Designing a nanobody against an L7Ae/L30e/S12e/Gadd45 family protein

The target, an L7Ae/L30e/S12e/Gadd45 family protein from Bacillota, or possibly one domain of it: MPTSMQTLLGFAKKAGKLAAGESAVEAMLKRGIVNLVILAEDLPEKRKSYWLRRCDHLNVDSLTLGTKDELGRALGLSPRSILAVTDTQMAQAIKLKGKQIT

The starting nanobody (VHH): QVQLVESGGGLVQAGGSLRLSCAASGRTEGIFLAGWFRQAPGKERESVAAILLSDGVTHYADSVKGRFTISRDNSKNTVYLQMNSLKPEDTAVYYCAAADPNEVNPDDPYDYWGQGTQVTVSS

In silico complex, binder last:
């Protein structure tokens, strides 16, 4: 995972614009305040499909980026399988920069 | 394209204060994040402070917390760094940087950089 993505994710967490973990992300999705969901690359395919369908149903953008360990390290946390970004401009920057990563 | 111009650097004695300014010009309407970085000789460039321009949320490096304050004036497209209680270890070239959510460079979280302004703190 590029340093630029680590920096943006870390700042989003510190600014209170990011939630991490399945329970926190689900709660924020139900409140309708999520602009981007980030899924770990190493999520089992059934779990990844579940979250993708959930996001599609709610019309929320999603991005697959990094392993659980990489996501956790970017946030200063233990491994995290799923993140939610709530700030609109932060979500757009992460999405566009993340899609340039092959 | 956005141009960033820093000003306000100089020589100051330890314990003193300086105020840096970063004026943005060009297509500034897309900028959402601004920050200050510094680089001392022989060291890597490090983040000093950052501000979200939408709601004013800030973040500071531990080494400057309580001494430095980032602020903004959106009507002037200008971001400031107030540096108080300066120490010799604050000596560095200070850079302003800005991010636009529509820029797609994955290698850099900041899309625009100024040329830098020297801050020298004498003991």
């Amino acid at each position: 995972m590029p340093t630029s993505m680590q920096t943006l994710l870390g700042f989003a967490k510190k600014a209170g614009k990011l939630a991490a973990g399945e329970s926190a992300v689900e709660a924020m999705l139900k409140r309708g305040i999520v602009n981007l969901v980030i899924l770990a690359e190493d999520l089992p395919e059934k779990r990844k499909s579940y979250w993708l369908r959930r996001c599609d149903h709610l019309n929320v953008d999603s991005l697959t980026l990094g392993t659980k360990d990489e996501l956790g390290r970017a946030l200063g946390l233990s491994p995290r399988s799923i993140l939610a970004v709530t700030d609109t401009q932060m979500a757009q920057a992460i999405k566009l920069k993340g899609k340039q990563i092959t | 394209q956005v141009q960033l111009v820093e000003s306000g650097g100089g020589l100051v004695q330890a314990g003193g204060s300086l105020r840096l300014s970063c004026a943005a010009s060009g297509r500034t309407e897309g900028i959402f994040l601004a920050g200050w970085f510094r680089q001392a000789p022989g060291k890597e460039r490090e983040s000093v402070a950052a501000i979200l321009l939408s709601d004013g949320v800030t973040h500071y490096a531990d080494s400057v917390k309580g001494r430095f304050t980032i602020s903004r004036d959106n009507s002037k497209n200008t971001v400031y760094l107030q540096m108080n209680s300066l120490k010799p270890e604050d000596t560095a070239v200070y850079y302003c940087a800005a991010a636009d959510p529509n820029e797609v460079n994955p290698d850099d979280p900041y899309d625009y950089w100024g040329q830098g302004t020297q801050v020298t703190v004498s003991s």

The site was mostly helical. In the starting model, the binder's CDR1 and CDR2 covered target residues F11, K14, A15 and M90, and binder D55 formed a salt bridge with target K17 in a loop. CDR3 lay across target S4, T7 and L8 and along the helix running from Q89 to Q100, where binder D111 paired with target K97.

All structures and outcomes here were computed, and none was confirmed by experiment. Residues are numbered sequentially along each chain, with no antibody numbering scheme. Each candidate was made by changing the working design, meaning the best binder up to that point.

1. P101A, in CDR3, was predicted to be strongly beneficial. The proline had rested against target Q89, Q92 and A93. Alanine kept the contacts with both glutamines and added a hydrogen bond to Q92 through its backbone. Replacing a proline frees a backbone NH and relaxes the local geometry, either of which may have let the loop meet the helix more comfortably. A101 entered the working design.

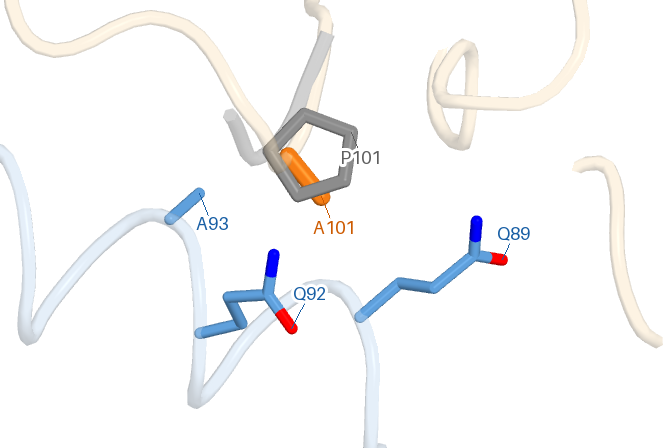
P101A is shown beside target Q89, Q92 and A93, with the old side chain in gray, the new one in orange and target residues in blue. The close-ups each come from a single predicted structure, whose polar contacts are dashed; the text goes by what most predictions agree on, which may be fewer bonds.

2. P106I, further along CDR3, was predicted to be neutral. Both residues made a backbone hydrogen bond to target S4 and touched Q100. Isoleucine also reached target K97, but the backbone of binder D108 lost its hydrogen bond to that lysine. The gain and the loss may have cancelled, and the working design kept its proline.

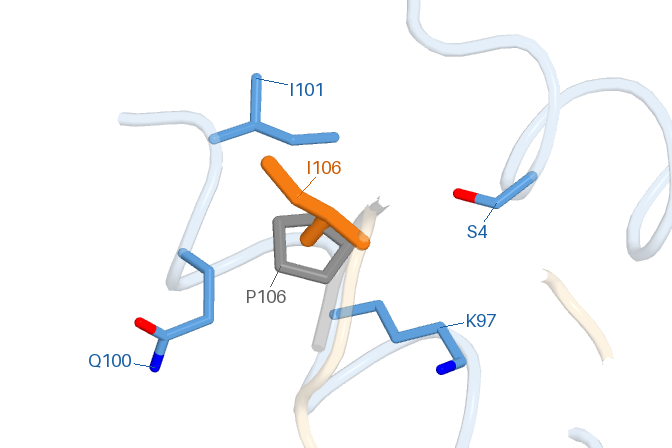
P106I appears with target S4, K97, Q100 and I101.

3. With E29A in CDR1, the modelled interaction stayed about as strong. Glutamate had only grazed target Q89, whereas alanine made a backbone hydrogen bond to it. This side chain probably mattered little at the edge of the site, and the change was not kept.

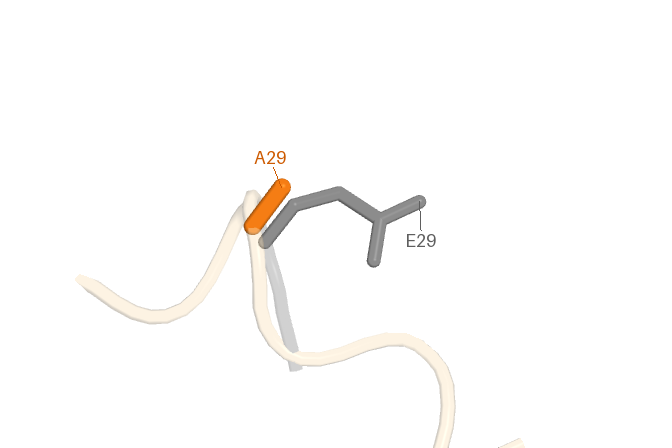
E29A is shown with no target residue near enough to be drawn.

4. L33F/A50P, spanning CDR1 and CDR2, was computed to be unfavorable. Both positions touched target F11 before and after, while binder P109 lost its contact with target L8. A bulkier ring or a rigid proline could have disturbed the fit around F11, but their effects could not be separated. L33 and A50 stayed.

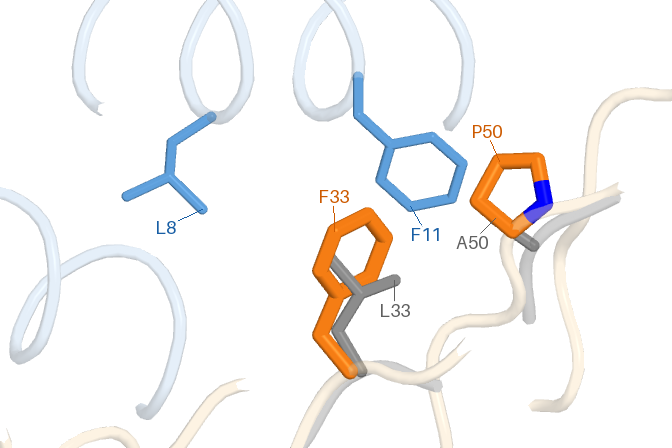
L33F/A50P is drawn with target L8 and F11.

5. The CDR2 change L52V ranked lower than the working design. Leucine had lain against target F11 and K17, and valine gave up both, touching M90 instead. The shorter, beta-branched side chain seemed unable to span this part of the surface, so leucine was retained.

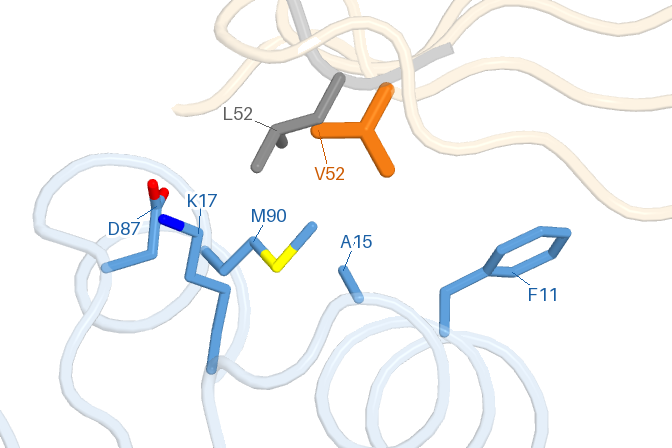
L52V is shown among target F11, A15, K17, D87 and M90.

6. S54L/N105R, in CDR2 and CDR3, was predicted to be strongly deleterious. In the working design, S54 had formed a hydrogen bond with target D87, and the backbone of N105 had formed one with target K97. The candidate could not be placed reliably on the target, leaving no new contacts to interpret. A leucine side chain cannot make serine's hydrogen bond, and arginine might be repelled by the lysine, but neither explanation was isolated. Both changes were dropped.

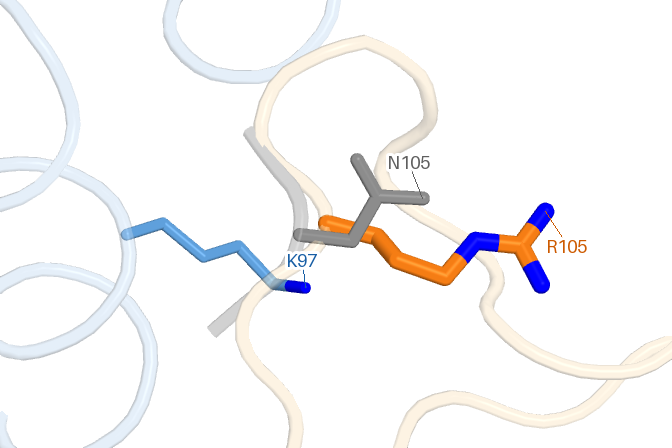
N105R appears with target K97.

7. H59Y/D100Y, also in CDR2 and CDR3, made the modelled interaction much weaker. Y59 preserved the histidine's contact with target K14 and added F11. D100 had just brushed target A93, and Y100 found no consistent partner. These contacts did not explain so large a loss, and the pair was discarded.

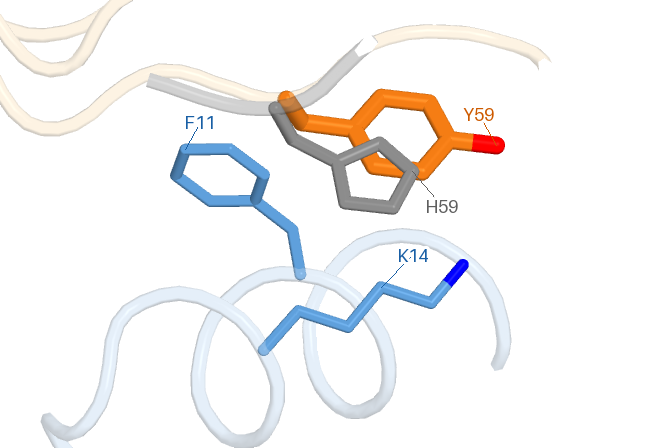
H59Y is drawn beside target F11 and K14.

8. A101T, in CDR3, was computed to be highly unfavorable. Threonine still touched target Q89, but it lost both the packing and the backbone hydrogen bond that alanine had made with Q92. Since proline had also fared much worse than alanine, the position appeared to suit a small, unbranched residue that let the backbone approach the helix. A101 remained.

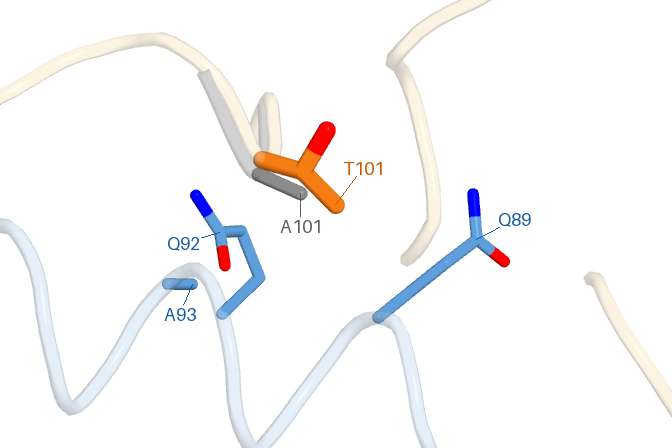
A101T is shown with target Q89, Q92 and A93.

9. The CDR3 pair A99L/D108E was predicted to be beneficial. A99 had made no lasting contact, whereas leucine reached target S4, T7 and L8. The backbone at binder position 108 exchanged its hydrogen bond to target K97 for one to the backbone of S4. The whole binder also shifted: its D100 gained a backbone hydrogen bond to target K97, its A101 traded target Q89 for L96, and its F32 left target Q89 and M90. Binder D55 came close to the similarly charged target D87. Burying leucine against the N-terminal helix was a plausible source of the gain, although neither change was tested alone. Both joined the working design.

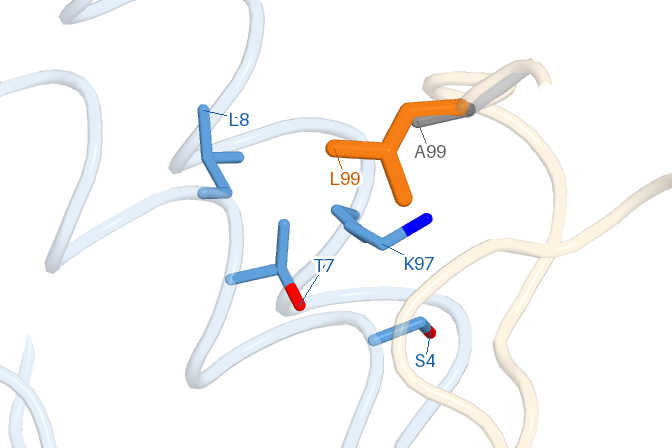
A99L is shown with target S4, T7, L8 and K97, with the old binder laid onto the new pose.

10. D107N, in CDR3, ranked about level with the working design. Aspartate and asparagine each made only glancing contact with target T3, which suggested that the charge here contributed little. D107 was left in place.

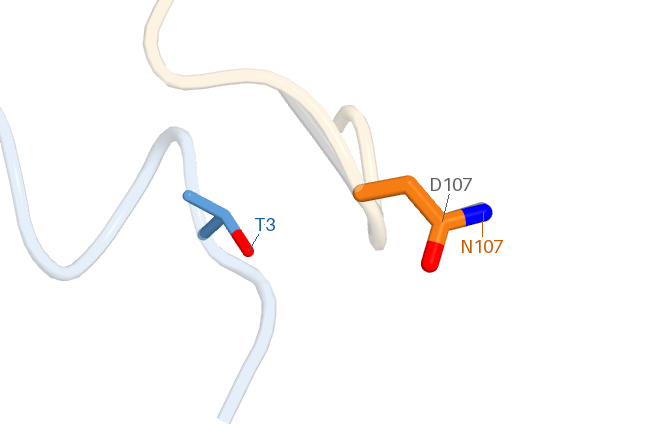
D107N appears next to target T3.

11. V104Y/P109W, both in CDR3, ranked far lower. Valine had nestled among target P2, K97 and Q100, and tyrosine held only Q100. Tryptophan kept the proline's contact with target T3 but lacked its backbone hydrogen bond to T7. Although binder P106 picked up target P2, binder L99 lost S4, T7 and L8. One or both aromatic rings may have been too large for the loop to stay seated, and neither was carried forward.

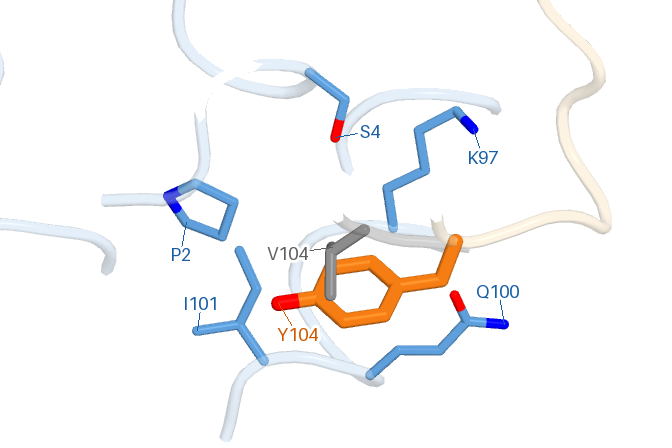
V104Y is drawn with target P2, S4, K97, Q100 and I101.

12. The charge reversal E108R, in CDR3, was predicted to be deleterious. The hydrogen bond between this residue's backbone and that of target S4 survived, but binder V104 lost contact with target K97. A positive charge may have unsettled the acidic loop around that lysine, which would make the side chain relevant even where the direct contact ran through the backbone. E108 stayed.

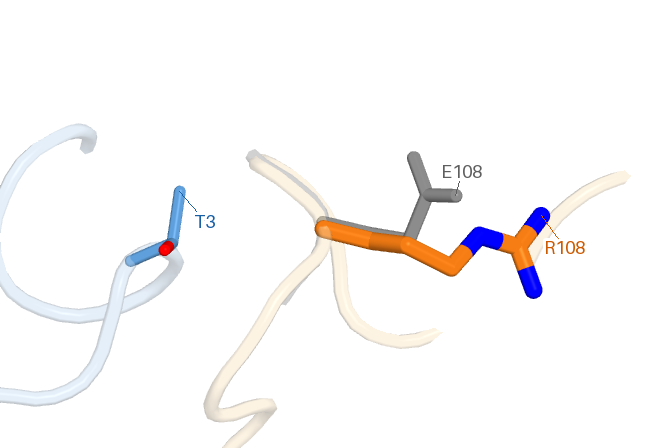
E108R is shown near target T3.

13. S54V, in CDR2, was computed to be neither favorable nor unfavorable. In the current pose serine lay against target Q89, and valine did the same. A small nonpolar side chain was apparently tolerated, but the working design kept serine.

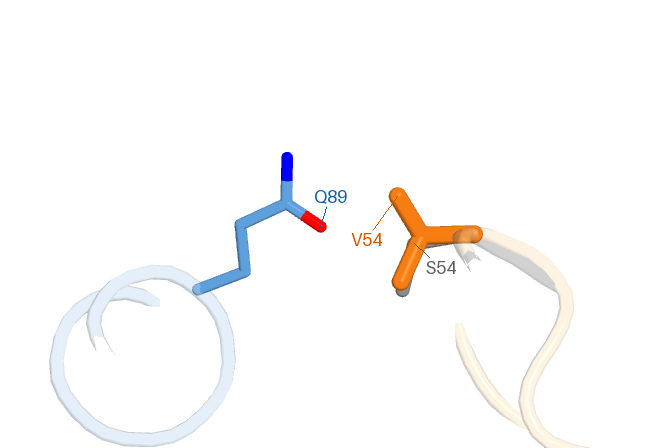
S54V appears beside target Q89.

14. With D111I in CDR3, the modelled interaction became far weaker. Aspartate had linked two target helices through a hydrogen bond to S4 and a salt bridge to K97. An isoleucine side chain can make neither, and no dependable binding arrangement emerged for the candidate. This single change pointed to the carboxylate as an anchor for the loop, and D111 was retained.

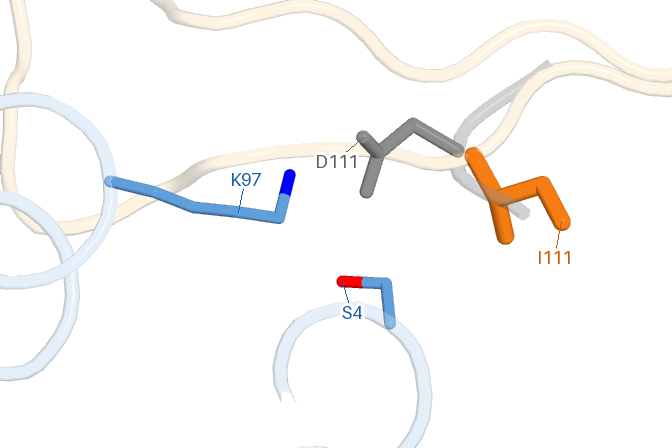
D111I is shown with target S4 and K97, with the candidate laid onto the earlier design's pose.

15. L52Y, in CDR2, was computed to be favorable. Tyrosine kept the contacts that leucine now made with target F11, K17 and M90. It also lay against target D87 and formed hydrogen bonds to that residue and to the backbone of M90, while binder A101 gained contact with target A93. A ring tipped with a hydroxyl probably suited this patch because it could cover the nonpolar surface and reach the polar groups beside it, consistent with the poorer result for the short valine. Y52 became part of the working design.

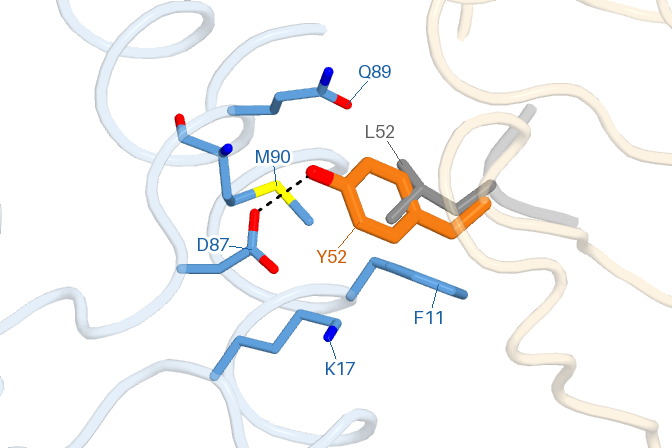
L52Y is drawn among target F11, K17, D87, Q89 and M90.

16. V104I/D111T, in CDR3, was predicted to be strongly deleterious. Isoleucine kept target Q100 but exchanged P2 and K97 for L96, and threonine made no stable contact where aspartate had held S4 and K97. The binder moved, with its F32 leaving target L8 for Q89 and M90. Binder Y52 gained target A15 but lost its bond to the M90 backbone, and binder S54 lost a hydrogen bond to target Q89. Given the result for D111I, removing the carboxylate was the likelier cause, though V104I may have contributed. The pair was rejected.

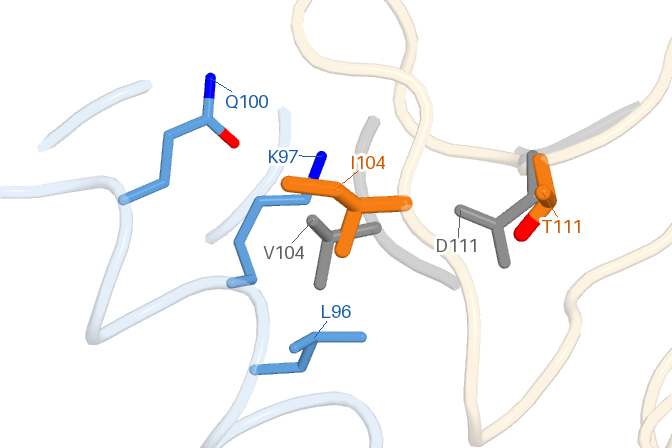
V104I/D111T appears with target L96, K97 and Q100, with the old binder laid onto the new pose.

17. L33N/S54F, in CDR1 and CDR2, ranked far below the working design. L33 had covered target F11 and S54 had hydrogen-bonded to target Q89, but the candidate's position was too uncertain to assign contacts. A polar asparagine may have been a poor partner for the F11 ring, or phenylalanine may have been too bulky at position 54. Neither change was kept.

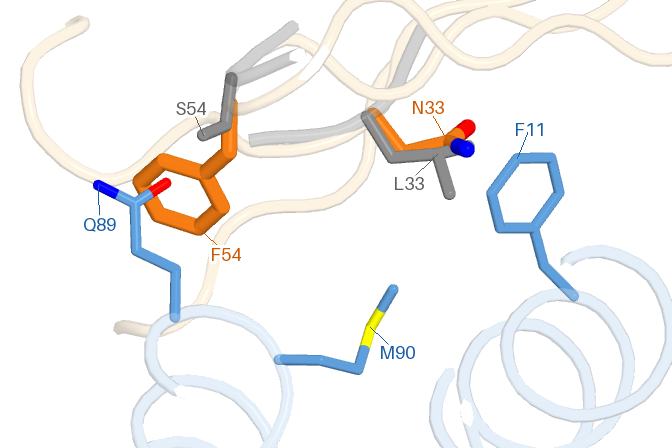
L33N/S54F is shown with target F11, Q89 and M90, with the candidate laid onto the earlier design's pose.

18. Y52L/P106I, in CDR2 and CDR3, weakened the modelled interaction. Leucine retained target F11 and M90 but lost K17, D87 and the tyrosine's hydrogen bonds. Isoleucine touched target P2, K97 and Q100 in place of the proline's backbone bonds to T3. Elsewhere, binder F32 regained target Q89 and M90, binder A101 regained Q89, and binder D55 moved away from target D87. Binder S54 lost its bond to Q89, and binder L99 lost target S4. Because tyrosine alone had outranked leucine, the reversal probably explained at least part of the decline. P106I had been neutral earlier, but in a different pose. The working design was unchanged.

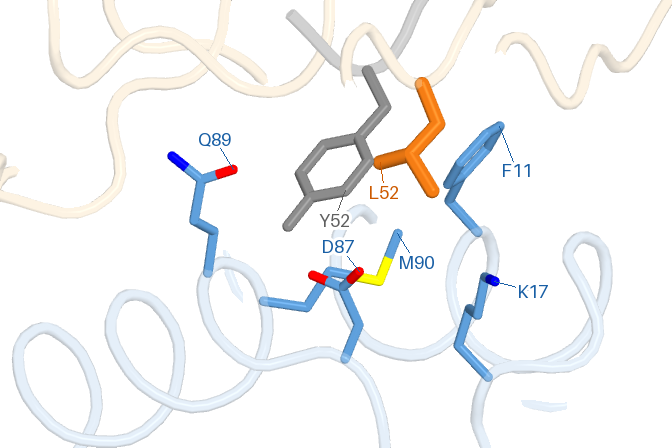
Y52L is drawn with target F11, K17, D87, Q89 and M90.

The best design overall was candidate 15, which carried L52Y/A99L/P101A/D108E. It ranked far higher than the starting nanobody, and its interface was predicted with confidence.

Its sequence: QVQLVESGGGLVQAGGSLRLSCAASGRTEGIFLAGWFRQAPGKERESVAAIYLSDGVTHYADSVKGRFTISRDNSKNTVYLQMNSLKPEDTAVYYCAALDANEVNPDEPYDYWGQGTQVTVSS

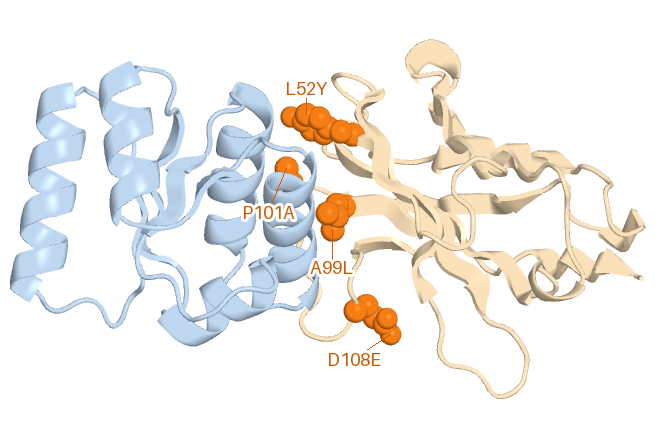
The whole final complex is shown with the target in pale blue, the binder in pale orange and the side chains that differ from the start as orange spheres.

For this target, the predictions favored a CDR3 that joined the N-terminal helix to the helix bearing K97. The clearest preferences were for an acidic residue at binder position 111, bridging target S4 and K97, and for a small alanine at 101. Binder L99, against target S4, T7 and L8, was favored together with E108, although their separate contributions were unknown. Binder V104 fitted among target P2, K97 and Q100, and much of the remaining loop engaged the target through backbone hydrogen bonds.

On the other side of the site, the predictions favored tyrosine at binder position 52, where it combined nonpolar contact with target F11 and M90 and hydrogen bonds to D87 and the M90 backbone. Binder L33 and A50 completed the cover over F11, and binder D55 paired with target K17. Single changes at binder positions 29, 106 and 107 made little difference, as did valine at 54.

The predictions argued against removing the carboxylate at binder position 111, placing proline or threonine at 101, shortening residue 52 or putting arginine at 108. Bulky residues at 54, 100, 104 or 109 and replacements for L33 also appeared in lower-ranked candidates, but always alongside another change, so those warnings were less certain.